Editing a nanobody against a CMP/dCMP-type deaminase domain-containing protein

The target was a CMP/dCMP-type deaminase domain-containing protein from the PVC group.

Target sequence: MVGQEEGKDDLKTRGFGKMSWVVAGLAAAWIWTAAAGAQDKLPPEQIVPTVRQPTLRKLHPEKDALVRERIELYRAKLPEQYRRRNNFAWACAKIKGMDKVEFYAHSGIQSLDDFSGKIAAELADISLKPQKGRYKALCVNQNDVVDGNDCWVRTVDTEYKIIEDMATRLPDVSVKGRIKLYTDLPPCASCWNAMKQFMAEYTNVHMSVLYRSK

Starting nanobody, numbered sequentially along the chain: QVQLQESGGGTVQPGGSLKLSCSAAPEDVDINITAGWFRQAPGQEREFVAGINGDGDNTYYADSVKGRFTISRDNAMNAVYLQMNSVKAEDTAVYYCAATAFRAFGFKADYYDYWGQGTQVTVSS

The predicted pose of the binder on its target:
Amino acid sequence: MVGQEEGKDDLKTRGFGKMSWVVAGLAAAWIWTAAAGAQDKLPPEQIVPTVRQPTLRKLHPEKDALVRERIELYRAKLPEQYRRRNNFAWACAKIKGMDKVEFYAHSGIQSLDDFSGKIAAELADISLKPQKGRYKALCVNQNDVVDGNDCWVRTVDTEYKIIEDMATRLPDVSVKGRIKLYTDLPPCASCWNAMKQFMAEYTNVHMSVLYRSK
Amino acid sequence: QVQLQESGGGTVQPGGSLKLSCSAAPEDVDINITAGWFRQAPGQEREFVAGINGDGDNTYYADSVKGRFTISRDNAMNAVYLQMNSVKAEDTAVYYCAATAFRAFGFKADYYDYWGQGTQVTVSS
Repeated sequence: MVGQEEGKDDLKTRGFGKMSWVVAGLAAAWIWTAAAGAQDKLPPEQIVPTVRQPTLRKLHPEKDALVRERIELYRAKLPEQYRRRNNFAWACAKIKGMDKVEFYAHSGIQSLDDFSGKIAAELADISLKPQKGRYKALCVNQNDVVDGNDCWVRTVDTEYKIIEDMATRLPDVSVKGRIKLYTDLPPCASCWNAMKQFMAEYTNVHMSVLYRSK
Repeated sequence: QVQLQESGGGTVQPGGSLKLSCSAAPEDVDINITAGWFRQAPGQEREFVAGINGDGDNTYYADSVKGRFTISRDNAMNAVYLQMNSVKAEDTAVYYCAATAFRAFGFKADYYDYWGQGTQVTVSS
């Protein structure tokens, strides 16, 4: 798998496959830590959430040239009308014990039912809307306002679909690895929150997010 | 961890003006994505005041400050500002700069990842 050969994994701990994702009750701890922040005082640094979160930066034309080639290769698998609209995301996961290395999703593709058999076969490895999501999605409206007017729960977003797909393949939460995730648009609050939930559950996995600069 | 630093707080007369500043070291966080100001009066919950996205063209204001306060940014300085005009006694609070690594606005404090220490604004005659 191409993504497994892209670099060294500097994560500390190799995991053991003892626990299922059902132990995900531990993931709620990061939510409570954020909610428990002091409301009555100036916030000293100790009330800032300590929850692990992804790093975020813009895609660089030269430094990320090989990543850009992979992104465009997977984008080209889509029918033409999907290549230039809505959101596209790609990820490379170097996680010990997971066979699938590269993931991709499009915000307009929730299932393959409406595609011809040939197109559906070419897209068989795309990340789709989960039947039952493992991570809580937030309500975000078209102006990127959380709990704003006319918001909808963002279970159709590309980053969400990718991390849900990864989670179905990782029953052992102790696994070690790194994920590089690219998205055309910066993550919305819902996807960012879902990524924090993922990292709270898979404590030995690190995530870097790249987004397209214009 | 990322550190945001507010400045510019102090005492101002009703009807006066004050400008708050918030900065971060460039290598610590890209506040160009979403930044905002919150405030907290004694005994009150921290409330949203204003927000600005990373592109700089989308701004949002609490109804209580619309037309009086202006949020702006200087991406080269990695800084966000709150211009407070026509201040009222009700504006007395500790003002906090907040930032997140995503482009959506949230009206709840727990949606923001990074916080400053706060700066006191006191409106008194």

All structures and binding outcomes described here were predicted by computation, and none was measured.

The first candidate carried A104G, in the binder's CDR3. Its predicted binding far surpassed that of the starting sequence. With Ala104 the nanobody could not be placed reliably on the target, whereas with Gly104 it took up a defined pose, although the glycine itself only grazed target Asp144. So light a contact seemed unlikely to account for the gain. Removing the methyl group may have relieved crowding, or allowed a backbone turn that alanine disfavors. This candidate became the parent sequence.

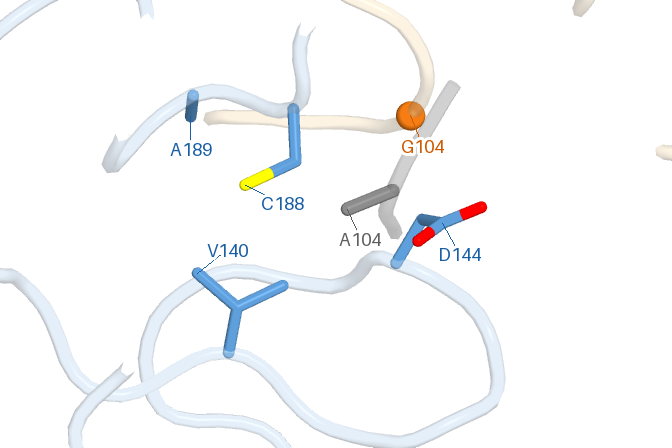
A104G with target Val140, Asp144, Cys188 and Ala189, showing the old side chain in gray, the new residue in orange and the target's residues in blue. Here and below, any dashes link polar atoms that lie close in one sampled model; only those that persist from model to model count as bonds in the text.

The next edit was D113P, also in CDR3. As a result, much of the predicted affinity was lost. Binder Asp113 had rested against target Gln53 and Trp192, hydrogen-bonded to that tryptophan and formed a salt bridge with target Lys196. With proline, no dependable pose emerged. A proline side chain can supply neither polar interaction, and its ring restricts the backbone, so either effect could have contributed. Asp113 was kept.

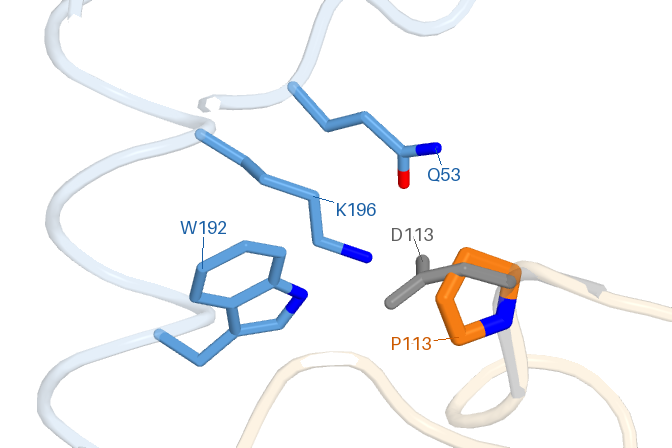
D113P laid onto the parent's pose, with target Gln53, Trp192 and Lys196.

With A35M applied in CDR1, binding was predicted to be enhanced. Neither Ala35 nor Met35 of the binder made a lasting contact with the target, but the nanobody adopted a different pose. The contacts did not explain the gain, though a longer hydrophobic side chain might have changed how the nanobody supported its own loops. A35M joined A104G in the parent sequence.

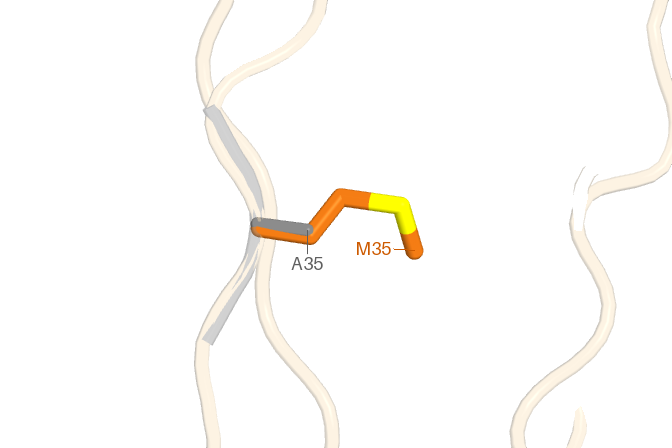
A35M with the old binder laid onto the new pose and no target residue close enough to draw.

The D110E candidate, edited in CDR3, was flagged as making little difference to predicted affinity. Glutamate preserved the negative charge and added one methylene group, and neither residue engaged the target consistently. The pose changed, but there was no direct interaction at this position for the extra length to improve or spoil. The edit was not carried forward.

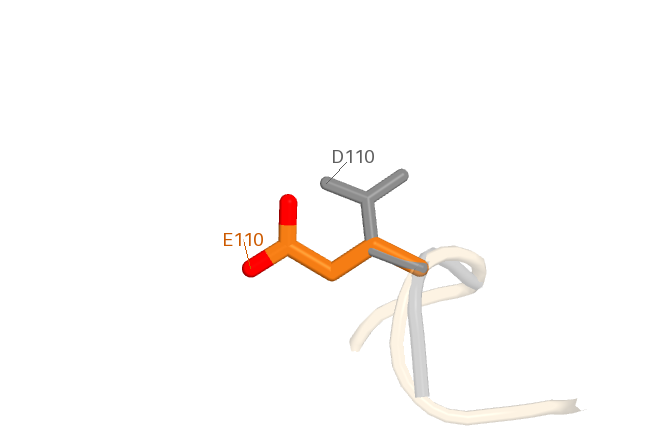
D110E with the old binder laid onto the new pose and no target residue within drawing range.

The binder bearing G106A in CDR3 was predicted to stick to the target better than the parent sequence. Binder Gly106 had only brushed target Val146, while alanine packed against it. The pose shifted, and binder Phe107 gave up its packing against target Val145. A methyl group is a reasonable partner for a nonpolar valine, and the closer fit may have outweighed that loss. G106A was added to the parent sequence.

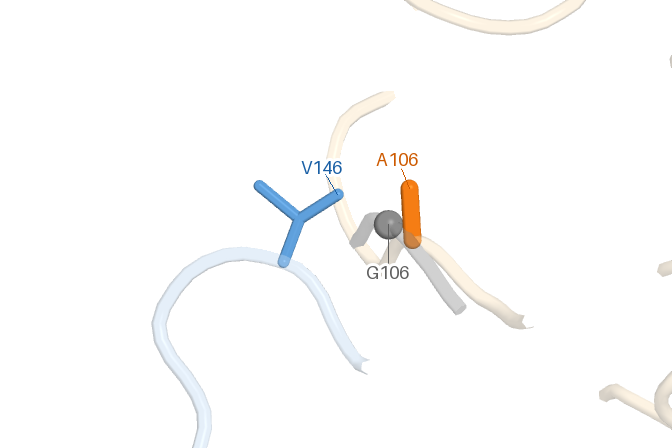
G106A beside target Val146, with the old binder laid onto the new pose.

The next candidate combined N53R in CDR2 with A101P in CDR3. Its modelled binding surpassed that of the parent sequence. Binder Asn53 had had no stable partner on the target, but the longer arginine reached the backbone of target Asn143 and hydrogen-bonded to it. Binder Pro101 kept the alanine's contact with target Trp192 and added one with target Leu56, both suitable neighbors for a nonpolar ring.

As the pose shifted, binder Asp30 lost its contact with target Lys58, and binder Asp55 came close to target Asp144, a potentially repulsive pairing. Because the edits arrived together, neither could be credited alone. Both were carried forward.

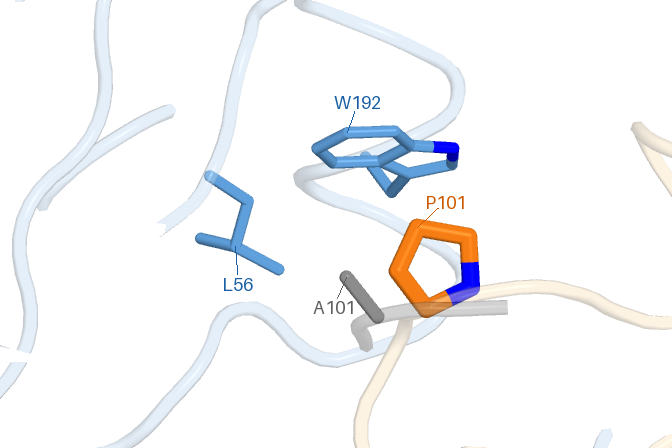
A101P with target Leu56 and Trp192.

As a result of F102D in CDR3, computed affinity fell steeply. Binder Phe102 had lain against target Cys188, Ala189 and Trp192, a largely nonpolar patch, and the aspartate variant could not be positioned with confidence. A short, charged side chain would cover little of that surface and would be costly to remove from water, which probably explained the loss. The parent sequence retained Phe102.

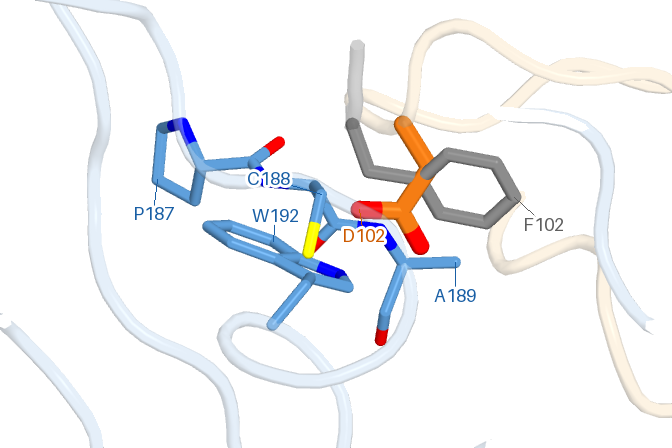
F102D laid onto the parent's pose, with target Pro187, Cys188, Ala189 and Trp192.

With R103F applied at the neighboring CDR3 position, predicted binding was greatly reduced. Binder Arg103 had packed along target Asp144, Leu185, Pro186 and Cys188, forming a salt bridge to Asp144 and a hydrogen bond to the Pro186 backbone. Phenylalanine touched target Pro186 and Tyr211 and preserved the main-chain hydrogen bond with target Pro187, but lost both polar side-chain interactions. The pose shifted, and binder Pro101 parted from target Leu56. Arginine's interactions apparently mattered more than any repulsion from the nearby target Arg154, and the edit was dropped.

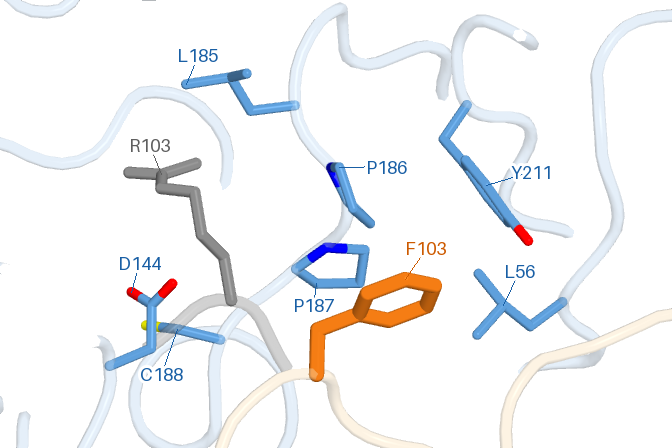
R103F with target Leu56, Asp144, Leu185, Pro186, Pro187, Cys188 and Tyr211.

M35A, which restored the original CDR1 residue, was flagged as roughly neutral for predicted affinity. The pose shifted, and again neither side chain held a contact with the target. The earlier advantage of methionine was thus no longer evident once binder positions 53, 101 and 106 had changed, suggesting that its value depended on the surrounding sequence. With no clear gain from reverting, Met35 stayed.

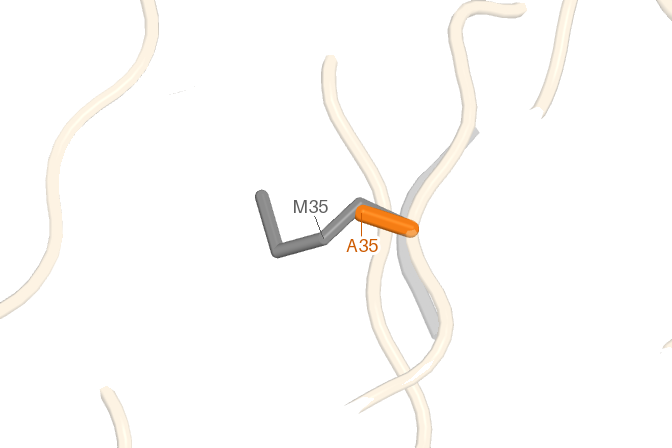
M35A, with no target residue near enough to be shown.

The binder bearing Y111D in CDR3 was expected to hold the target far more weakly than the parent sequence. Binder Tyr111 had packed against target Leu138 and Val146, and with aspartate there the prediction settled on no reliable arrangement. These aliphatic side chains suit a broad aromatic ring and offer a carboxylate no compensating charge, so the loss of hydrophobic cover was a likely cause. Tyr111 was kept.

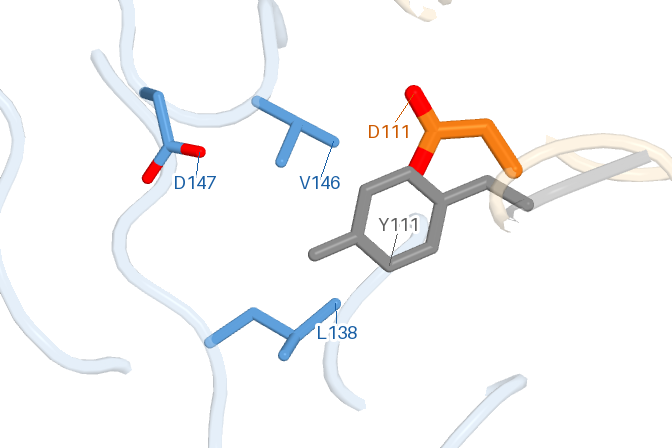
Y111D laid onto the parent's pose, with target Leu138, Val146 and Asp147.

Predicted binding by the F102L candidate trailed that of the parent sequence by a wide margin. Where binder Phe102 had spanned target Cys188, Ala189 and Trp192, leucine reached only Ala189, in a different pose. Taken with F102D, this suggested that hydrophobicity alone was insufficient here and that the patch favored the size and flat face of an aromatic ring. The parent sequence was unchanged.

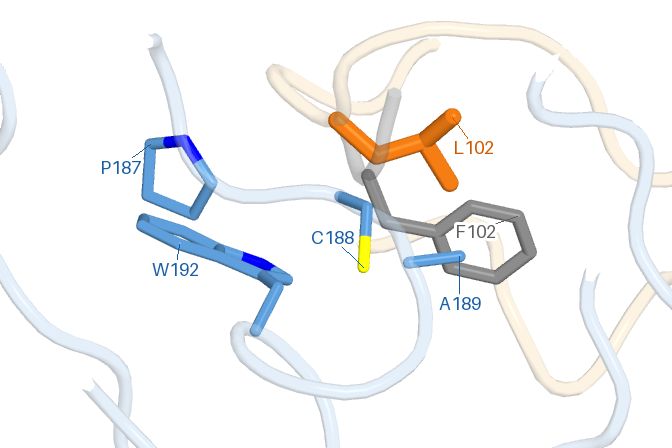
F102L with target Pro187, Cys188, Ala189 and Trp192.

As a result of P101R in CDR3, modelled affinity was neither clearly gained nor lost. Although the pose differed, binder Arg101 packed against target Leu56 and Trp192, as proline had. The aliphatic stretch of arginine can serve as a nonpolar surface, so this position may have depended more on covering those residues than on proline's rigidity. Pro101 remained in the parent sequence.

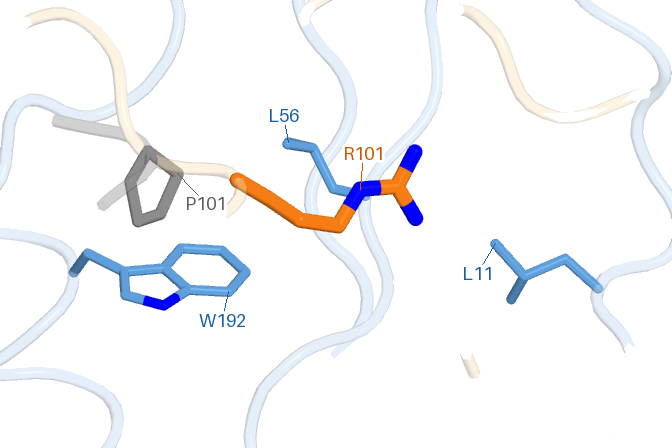
P101R with target Leu11, Leu56 and Trp192.

With D113S applied in CDR3, binding was predicted to be reduced. In a different pose, binder Ser113 hydrogen-bonded to target Gln53, but the aspartate's hydrogen bond to target Trp192 and salt bridge to target Lys196 were gone. The penalty was milder than with proline, perhaps because serine remained polar and left the backbone flexible. A neutral hydroxyl nevertheless seemed an incomplete substitute for the carboxylate, and the edit was set aside.

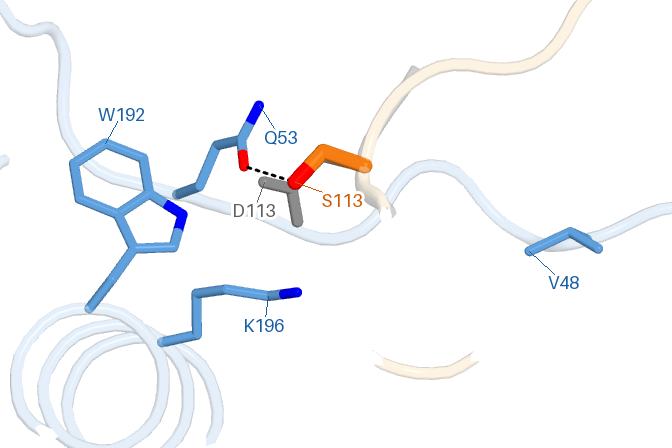
D113S with target Val48, Gln53, Trp192 and Lys196.

A candidate pairing F102Y with D113N, both in CDR3, was flagged for a predicted loss of affinity. The pose changed, yet binder Tyr102 still covered target Cys188, Ala189 and Trp192. Binder Asn113 touched and hydrogen-bonded to target Gln53 but lacked the aspartate's links to target Trp192 and Lys196. The resemblance to D113S made the missing charge a plausible cause, although tyrosine was not tested alone and its effect remained unknown. Neither edit was kept.

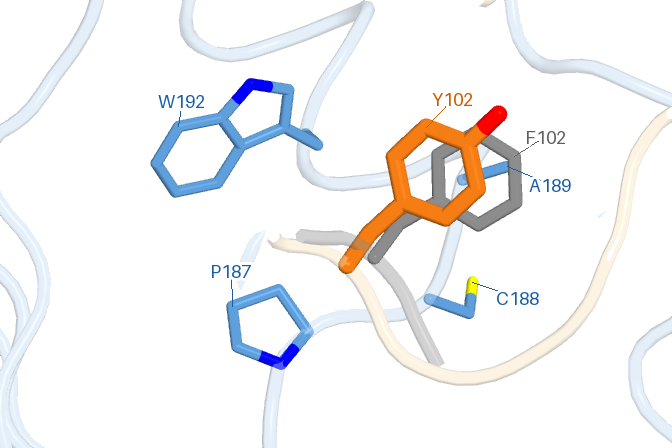
F102Y with target Pro187, Cys188, Ala189 and Trp192.

The binder bearing F107L in CDR3 was predicted to stick far less well than the parent sequence. Binder Phe107 had made only a glancing contact with target Val145, and leucine made none that persisted. In the shifted pose, binder Arg53 exchanged its hydrogen bond to the target Asn143 backbone for a salt bridge with target Asp144, binder Asp55 moved away from that aspartate, and binder Asn32 met target Tyr211. Several of these changes looked favorable, so the contacts did not explain the large loss. The ring may have helped to shape CDR3 from within, and Phe107 was retained.

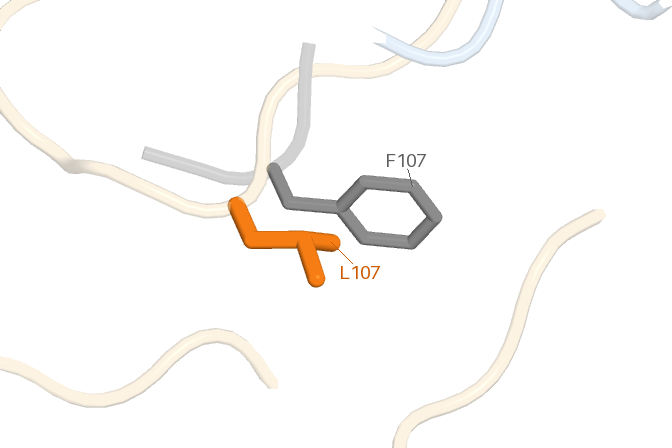
F107L with the old binder laid onto the new pose and no target residue close enough to draw.

Computed binding by the Y112G candidate, edited in CDR3, fell far behind that of the parent sequence. Neither residue had a sustained contact with the target, so direct interactions gave no explanation, but the pose was different. Replacing a bulky ring with flexible glycine could have loosened the segment that presented binder Tyr111 and Asp113 to the target. Tyr112 was kept.

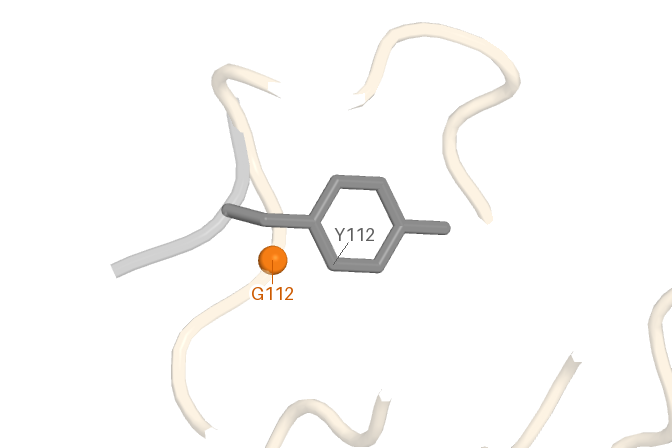
Y112G, with no target residue within drawing range.

The best design overall carried A35M, N53R, A101P, A104G and G106A. It was predicted to bind far better than the starting nanobody, and its interface was modelled with confidence.

Final sequence: QVQLQESGGGTVQPGGSLKLSCSAAPEDVDINITMGWFRQAPGQEREFVAGIRGDGDNTYYADSVKGRFTISRDNAMNAVYLQMNSVKAEDTAVYYCAATPFRGFAFKADYYDYWGQGTQVTVSS

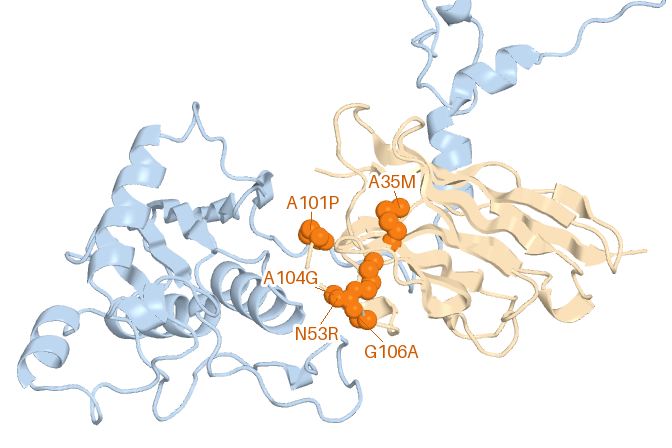
The whole final complex, with the target in pale blue, the binder in pale orange and the side chains that differ from the start as orange spheres.

The predictions favored an interface carried mainly by CDR3, with aromatic rings on the target's nonpolar patches and complementary charges beside them. Binder Phe102 covered target Cys188, Ala189 and Trp192, and binder Tyr111 covered target Leu138 and Val146. Arginine was favored at binder position 103, where it paired with target Asp144 and reached the backbone of target Pro186. Aspartate was favored at binder position 113, facing target Trp192 and Lys196.

Around these residues, the models preferred glycine to alanine at binder position 104, but alanine to glycine at 106, beside target Val146. Binder position 101 accepted either proline or arginine against target Leu56 and Trp192. Further hydrogen bonds ran from binder Arg53 to the backbone of target Asn143, from the backbone of binder Phe105 to those of target Asp144 and Val146, and from binder Tyr114 to target Gln53, though their separate contributions were not tested.

The predictions argued against placing aspartate on either nonpolar patch, shrinking binder Phe102 to leucine, or removing the charges of binder Arg103 and Asp113. They also favored keeping the rings of binder Phe107 and Tyr112, whose replacement was costly even though they had little or no contact with the target.